Scientist: An isoleucine stands out on a helical surface otherwise rich in lysine and arginine. That is our site on small ribosomal subunit protein bS20 from Corynebacterium urealyticum.

The target sequence is: MANIKQTKKRVLTNEIARQRNKAVRSRLRTESRKFHALVEAGDKDAAEKQMRVAARLYDKAVTKGVLHRNNAANKKSRMAAHLNGMK

The starting design, a 90-residue minibinder, is: SEELYEELVEALEEMAEDGNEKAKELLKDPEMLRQVVEYFIDNQGDYLRFLIRAYKQARAEGSKDAEEYAAKALLDFVKDFAEDVEEINQ

Co-folded model of the target and the binder:
Amino acid sequence: MANIKQTKKRVLTNEIARQRNKAVRSRLRTESRKFHALVEAGDKDAAEKQMRVAARLYDKAVTKGVLHRNNAANKKSRMAAHLNGMK
Amino acid sequence: SEELYEELVEALEEMAEDGNEKAKELLKDPEMLRQVVEYFIDNQGDYLRFLIRAYKQARAEGSKDAEEYAAKALLDFVKDFAEDVEEINQ
Repeated sequence: MANIKQTKKRVLTNEIARQRNKAVRSRLRTESRKFHALVEAGDKDAAEKQMRVAARLYDKAVTKGVLHRNNAANKKSRMAAHLNGMK
Repeated sequence: SEELYEELVEALEEMAEDGNEKAKELLKDPEMLRQVVEYFIDNQGDYLRFLIRAYKQARAEGSKDAEEYAAKALLDFVKDFAEDVEEINQ
């Protein structure tokens, strides 16, 4: 059985990592939804600003190890395609 | 959210008394700390509360390694948000 102090530290570090990843993903979903809502509303200037916000968060999520680089690149490319399809 | 703000400030003050320079820097901007609490209450308020409580529990138990880990996670989270606020407000 692992040392009690080492076990408590490992439980804490695992839980912090889990909670951080959950918070990062929740924020990504929120900011991406804002972007799509702005695209549907036809507000291209606001959608472009919001795309930059969401793209920055995707890049930080990769740096934090929450998302794979290819996943983030795909999400950013899809947002750019939606923005470019607006008048 | 006033209770969460006061808990955050208390944790940062304890870190600053221990010599943590990042905590001292964050305490210089109480308006930014309020924005941290208010902006993320619906999405990331649970994570902020969790980090503060994890830090305080580890400190109360005398687990210095766990305390330092939780303190770093809390400081990193607050500082990361401060960078986001600067980006959004520009």

Colleague: That is target Ile16, which meets binder helices 4 and 5. The structures and effects on binding we discuss are plausible estimates from a prediction model, not measurements. Each variant is made from the best design so far and compared with it, and only predicted gains carry forward.

Scientist: What does D80E do? Binder Asp80, in helix 5, forms salt bridges with target Lys60 and Lys64.

Colleague: Predicted affinity is about the same, so Asp80 stays. Glutamate bridges to the same lysines, whose flexible side chains probably accommodate its extra length.

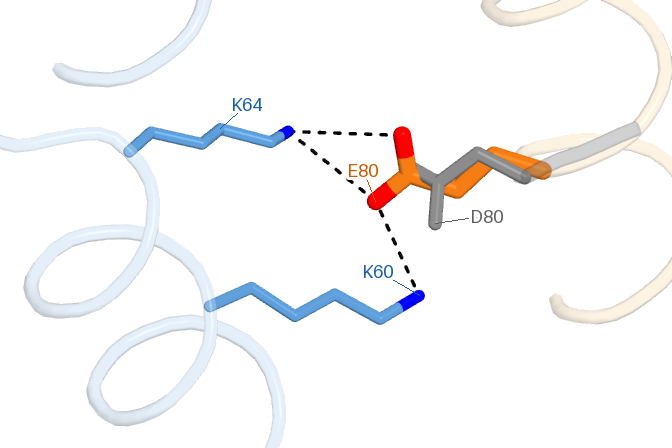
D80E beside target Lys60 and Lys64, with the old side chain gray, the new one orange and target residues blue. Here and below, any dashes link polar atoms that lie close in one sampled model; some don't hold up in repeat predictions, and the text doesn't count them.

Scientist: What about Y69L with I88M, both in helix 5? Tyr69 rests against target Thr13 and Ile16, while Ile88 only grazes target Arg27 and Lys49.

Colleague: The pair is expected to enhance affinity and carries forward. Leu69 keeps the tyrosine's partners and adds target Leu12, and Met88 reaches target Val53, though binder Asp65 loses touch with target Lys9. Both replacements plausibly improve nonpolar packing, but their contributions cannot be separated.

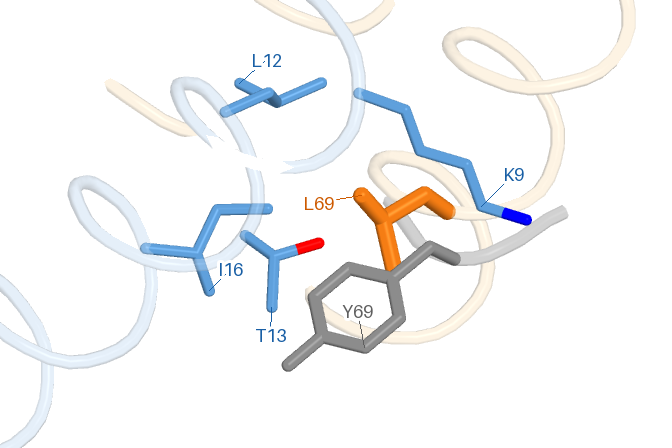
Y69L with target Lys9, Leu12, Thr13 and Ile16.

Scientist: In binder helix 4, Asn43 lies against target Thr30 and hydrogen-bonds to it. How does N43K fare?

Colleague: It is predicted to bind worse. Lysine still touches Thr30, but without the hydrogen bond. Binder Gln44 also loses its hold on target Ala23, and binder Leu51 leaves target Ile16, suggesting that the longer, charged side chain unsettles the helix's fit.

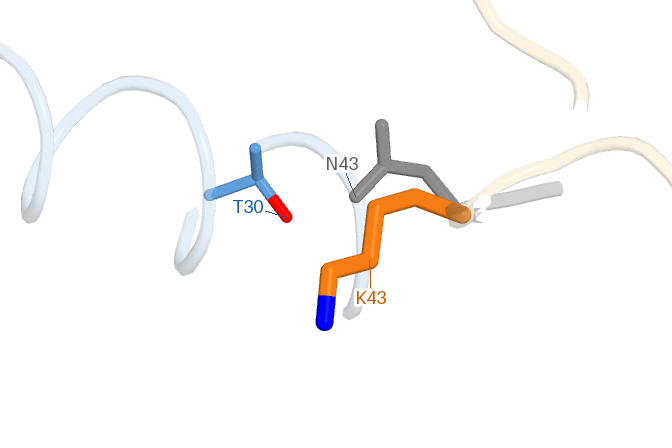
N43K next to target Thr30.

Scientist: Suppose we combine D80L and F81Y in helix 5. Asp80 pairs with target Lys60 and Lys64, and Phe81 leans on target Arg27.

Colleague: That gives a large predicted loss. The binder cannot be placed reliably on the target, so its new contacts are unknown. Removing an acid beside the lysines is a likely cause, although the tyrosine's added hydroxyl could also contribute.

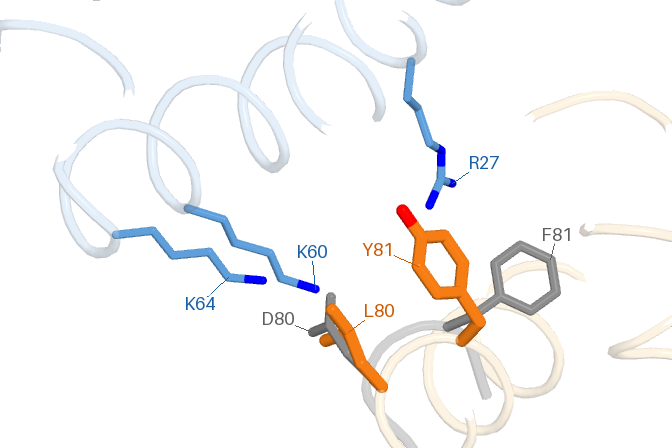
D80L and F81Y with target Arg27, Lys60 and Lys64.

Scientist: And A66L? Binder Ala66, in helix 5, only brushes target Leu12.

Colleague: This is a predicted gain, and Leu66 joins the best design so far. It nestles against target Lys8, Lys9 and Leu12, although binder Gln44 loses its hydrogen bond to the backbone of target Ala23. Lysine has a long hydrocarbon stem beneath its charge, so leucine probably covers nonpolar surface that alanine cannot reach.

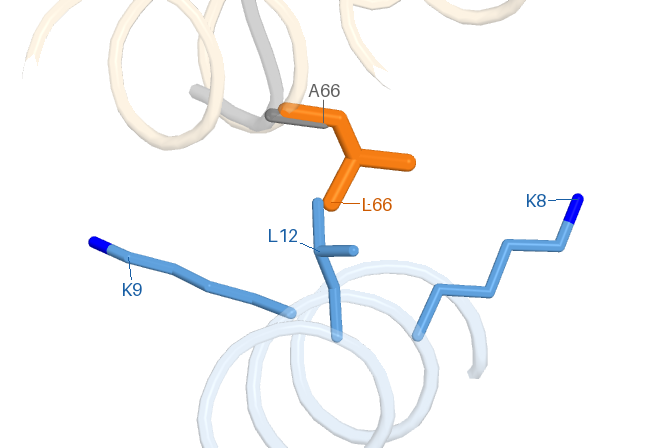
A66L with target Lys8, Lys9 and Leu12.

Scientist: Binder Ala54, in helix 4, also makes only glancing contact with target Leu12. What happens with A54L?

Colleague: It is expected to reduce affinity. Leu54 contacts target Leu12 and Ile16, and binder Glu61 gains a salt bridge to target Lys8, so the contacts do not explain the loss. Crowding near the binder's other nonpolar side chains is one possibility.

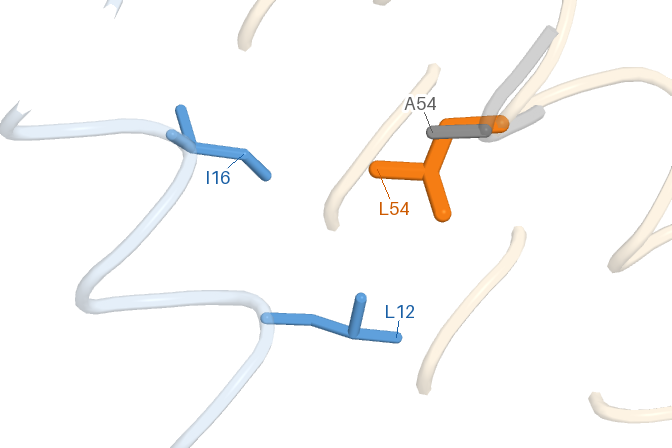
A54L alongside target Leu12 and Ile16.

Scientist: How about L66Y, where the binder's leucine sits against target Lys8, Lys9 and Leu12?

Colleague: That variant is predicted to bind far worse. Tyrosine keeps those neighbours and adds hydrogen bonds to the target backbone at Lys5 and Lys9. Its rigid ring may fit this surface poorly, at a cost the new bonds cannot repay.

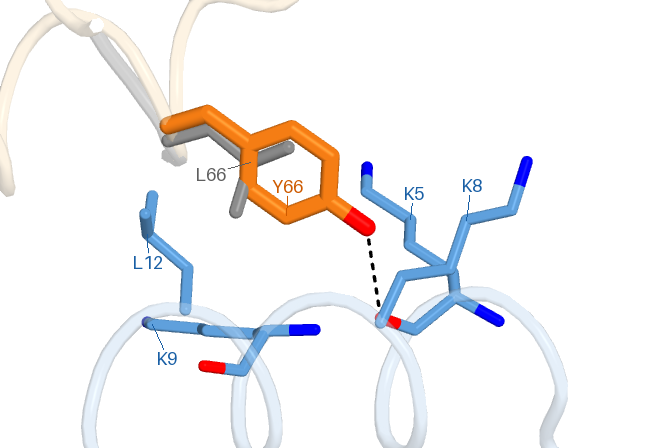
L66Y with target Lys5, Lys8, Lys9 and Leu12.

Scientist: Near the end of binder helix 5, Glu87 forms a salt bridge with target Arg56. What does E87F do?

Colleague: It is expected to enhance affinity, and Phe87 is kept. The ring lies against target Arg52, Val53 and Arg56. Covering the valine and the arginine side chains is probably worth more than a salt bridge that must compete with water.

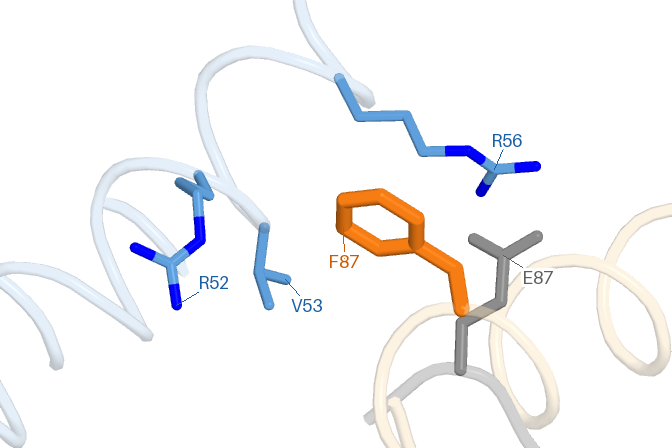
E87F with target Arg52, Val53 and Arg56.

Scientist: In the best design so far, Leu51 of helix 4 scarcely reaches target Ile16. What comes of L51F?

Colleague: There is no appreciable predicted change, so Leu51 remains. Phenylalanine meets target Ile16, Gln19 and Arg20. Binder Tyr47 trades target Arg20 for Lys22 and Ser26, binder Phe77 reaches target Ala23, and binder Asp84 loses its packing against target Arg27. The gains and losses seem to cancel.

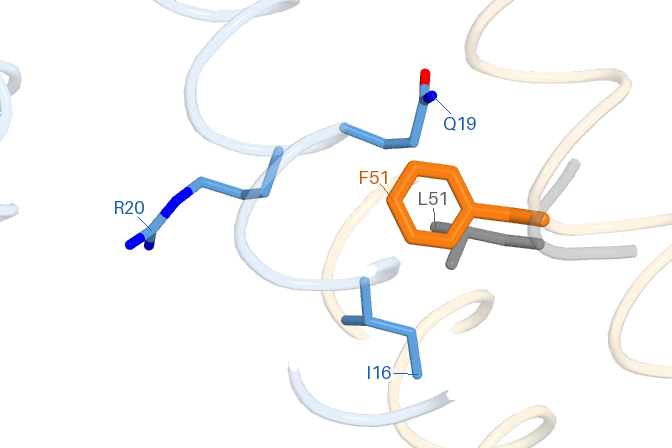
L51F near target Ile16, Gln19 and Arg20.

Scientist: What of F40M? Phe40 sits in a binder loop and at this stage has no consistent contact with the target.

Colleague: The variant is predicted to bind better and becomes the best design so far. Met40 has no lasting target contact either. Binder Asn43 gains contact with target Ser26, while binder Tyr39 loses target Arg27 and its hydrogen bond to target Glu31. These shifts offer no clear explanation; the effect may be indirect, through the loop's shape.

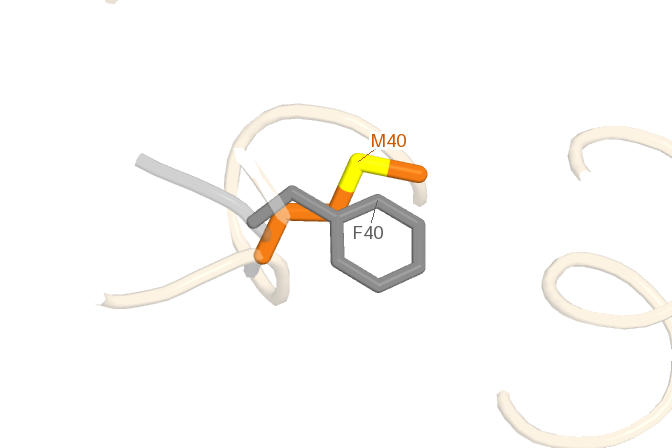
F40M, with no target residue close enough to be drawn.

Scientist: Binder Phe87 covers target Arg52, Val53 and Arg56. How does F87D compare?

Colleague: A large loss is predicted. Aspartate forms a salt bridge with Arg56 but gives up the ring's packing. Both acids fare worse than phenylalanine here, which suggests that this patch prefers nonpolar coverage despite its positive charge.

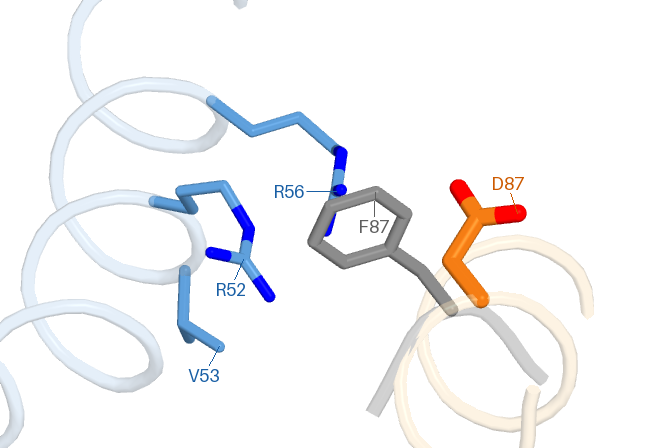
F87D with target Arg52, Val53 and Arg56.

Scientist: And A73L? Ala73, in binder helix 5, sits directly against target Ile16.

Colleague: It is expected to reduce affinity sharply. Leu73 still touches Ile16, and binder Phe50 gains target Leu12, but binder Leu69 loses target Leu12, Thr13 and Ile16. The larger side chain probably acts as a wedge where alanine lets the helices approach closely.

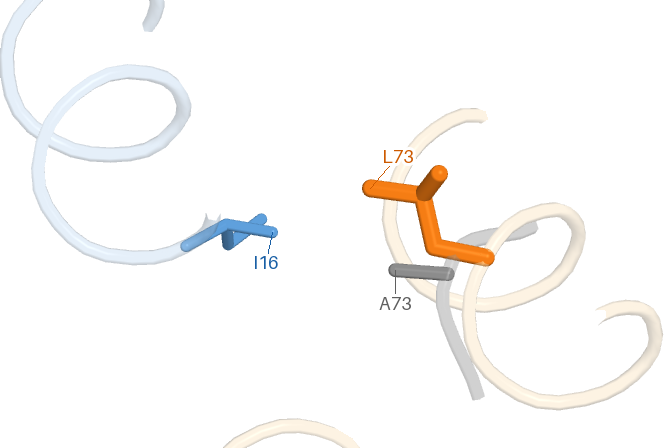
A73L beside target Ile16.

Scientist: What does F81T do, given that the binder's ring rests on target Arg27?

Colleague: Predicted binding is essentially unchanged, and Phe81 stays. Threonine makes no persistent target contact, and binder Asp84 lets go of Arg27. However, binder Tyr39 now touches that arginine and hydrogen-bonds to it through its own backbone, while binder Asn43 bonds to target Thr30. These contacts may compensate.

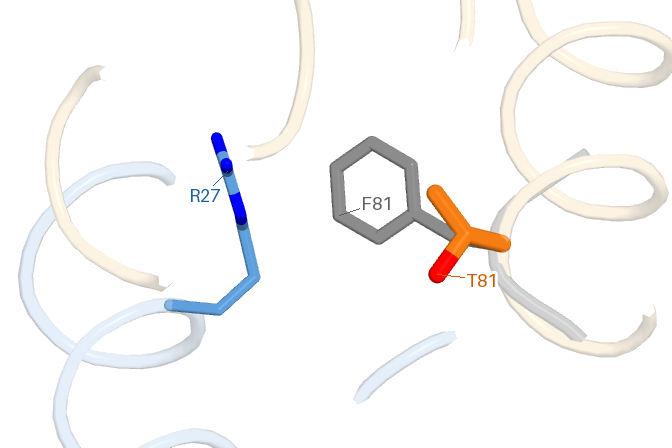
F81T beside target Arg27.

Scientist: Binder Leu51 is now in contact with target Ile16. What happens with L51K?

Colleague: The variant is predicted to bind much worse. The binder adopts a different placement, with Lys51 just skimming target Asn14. Since leucine and phenylalanine are both tolerated, the likely problem is putting a charge against the nonpolar isoleucine.

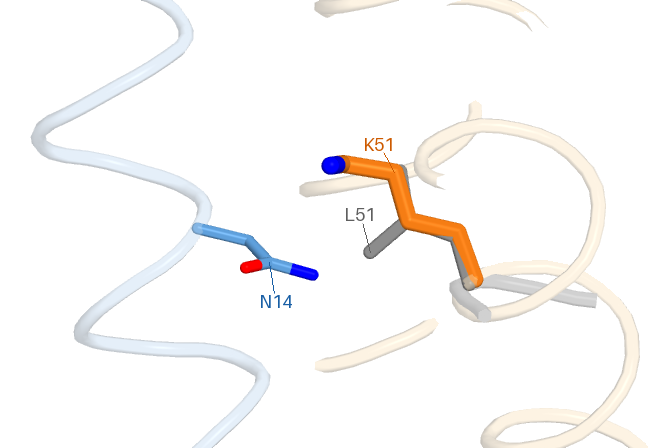
L51K near target Asn14, with the old binder laid onto the new pose.

Scientist: Consider I41T with D65R. Ile41, in the binder's loop, lightly touches target Thr30, and Asp65, in helix 5, forms a salt bridge with target Lys5.

Colleague: Together they leave expected affinity about level, and neither is kept. Thr41 hydrogen-bonds to target Ser26 and touches target Arg27, whereas Arg65 sits near the like charge of target Lys9. Among other shifts, Arg27 exchanges binder Asp84 for hydrogen bonds with binder Tyr39 and Gln44. New bonds may offset the repulsion, but neither replacement is seen alone.

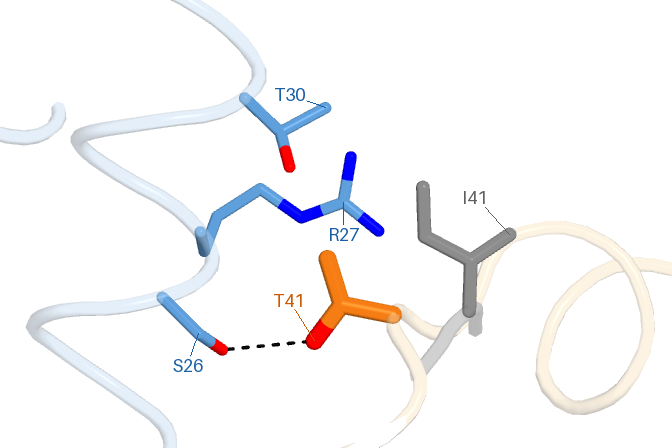
I41T with target Ser26, Arg27 and Thr30.

Scientist: What about L66W, again replacing the leucine that meets target Lys8, Lys9 and Leu12?

Colleague: It brings a large predicted loss. Tryptophan touches the same residues, so contacts alone do not account for it. Taken with alanine and tyrosine, it suggests that this spot suits a medium aliphatic side chain better than a tiny one or a bulky ring.

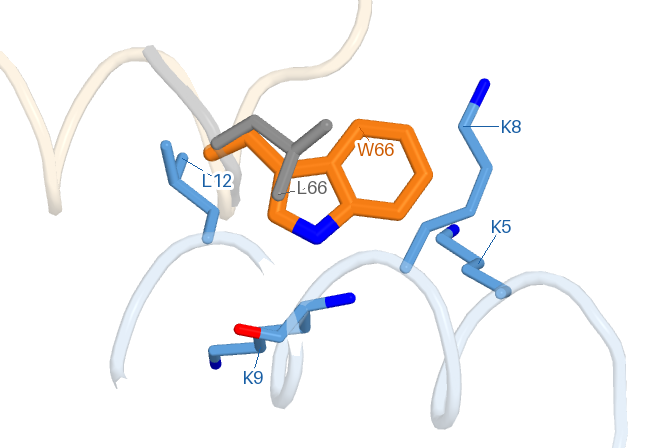
L66W with target Lys5, Lys8, Lys9 and Leu12.

Scientist: How do D80E and D84Y fare together in helix 5? Asp80 bridges to target Lys60 and Lys64, and Asp84 to target Arg27, Arg56 and Lys60.

Colleague: They are expected to reduce affinity greatly. Glu80 retains only Lys64. Tyr84 hydrogen-bonds to Arg27 and touches target Val53 but forms no salt bridges, and binder Asn43 shifts from target Ser26 to Arg27 and Thr30. D80E alone is neutral in an earlier design, so losing the charge at 84 is the likelier cause, though a joint effect is possible.

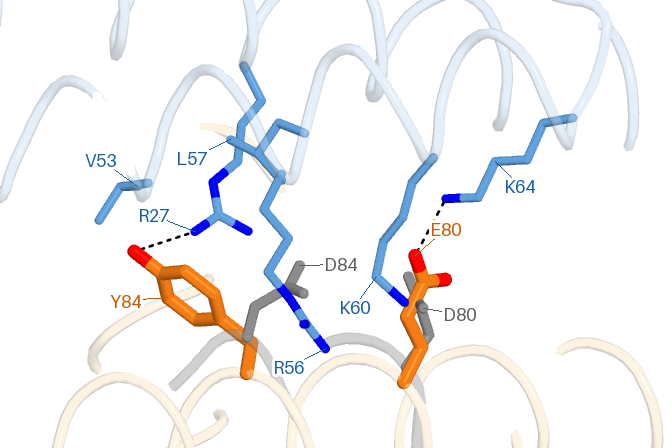
D84Y and D80E with target Arg27, Val53, Arg56, Leu57, Lys60 and Lys64.

Scientist: And D84E alone? Binder Asp84 lies against target Arg27 and pairs with its charge, as well as those of target Arg56 and Lys60.

Colleague: It is predicted to bind worse. Glutamate keeps the bridges to Arg27 and Lys60 and rests against target Leu57 and Lys60, but loses Arg56. The shorter aspartate seems to place its charge better within this basic cluster.

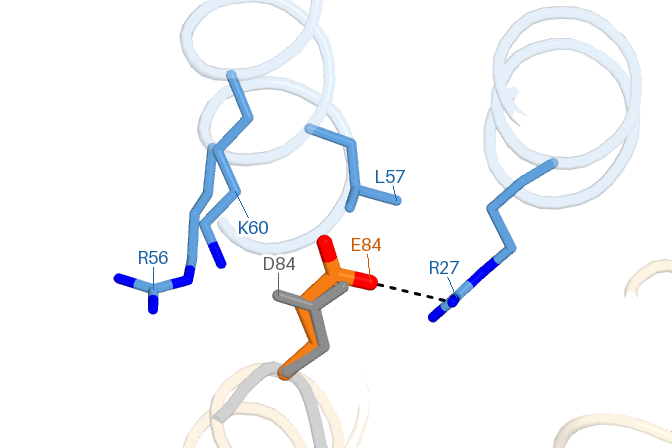
D84E with target Arg27, Arg56, Leu57 and Lys60.

Scientist: Which design comes out best overall?

Colleague: The one carrying F40M, A66L, Y69L, E87F and I88M. It is predicted to bind far better than the start, with a confidently modelled interface.

Its sequence is: SEELYEELVEALEEMAEDGNEKAKELLKDPEMLRQVVEYMIDNQGDYLRFLIRAYKQARAEGSKDLEELAAKALLDFVKDFAEDVEFMNQ

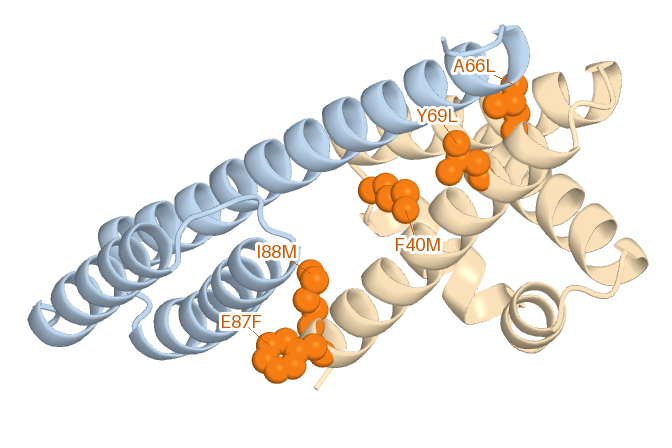
The whole final complex, with the target pale blue, the binder pale orange and side chains that differ from the start as orange spheres.

Scientist: So what does this target want from a binder?

Colleague: The predictions favor nonpolar side chains of well-matched size along the target helix from Lys8 to Ile16: leucine at binder positions 66 and 69, leucine or phenylalanine at 51, and small alanines at 54 and 73. Binder Asn43, Gln44, Tyr47 and Phe50 extend the interface across the target from Glu15 to Arg27.

Farther along, they favor acids facing target Arg27, Arg56, Lys60 and Lys64, with either aspartate or glutamate at binder position 80 and aspartate at 84. Around target Val53 they favor nonpolar cover from binder Phe87 and Met88, although Met88 is only assessed together with Leu69. Binder Met40 appears to help indirectly.

They argue against large rings at binder position 66, leucine at 54 or 73, lysine at 43 or 51, an acid at 87 and, less certainly, removing the charge at 80 or 84.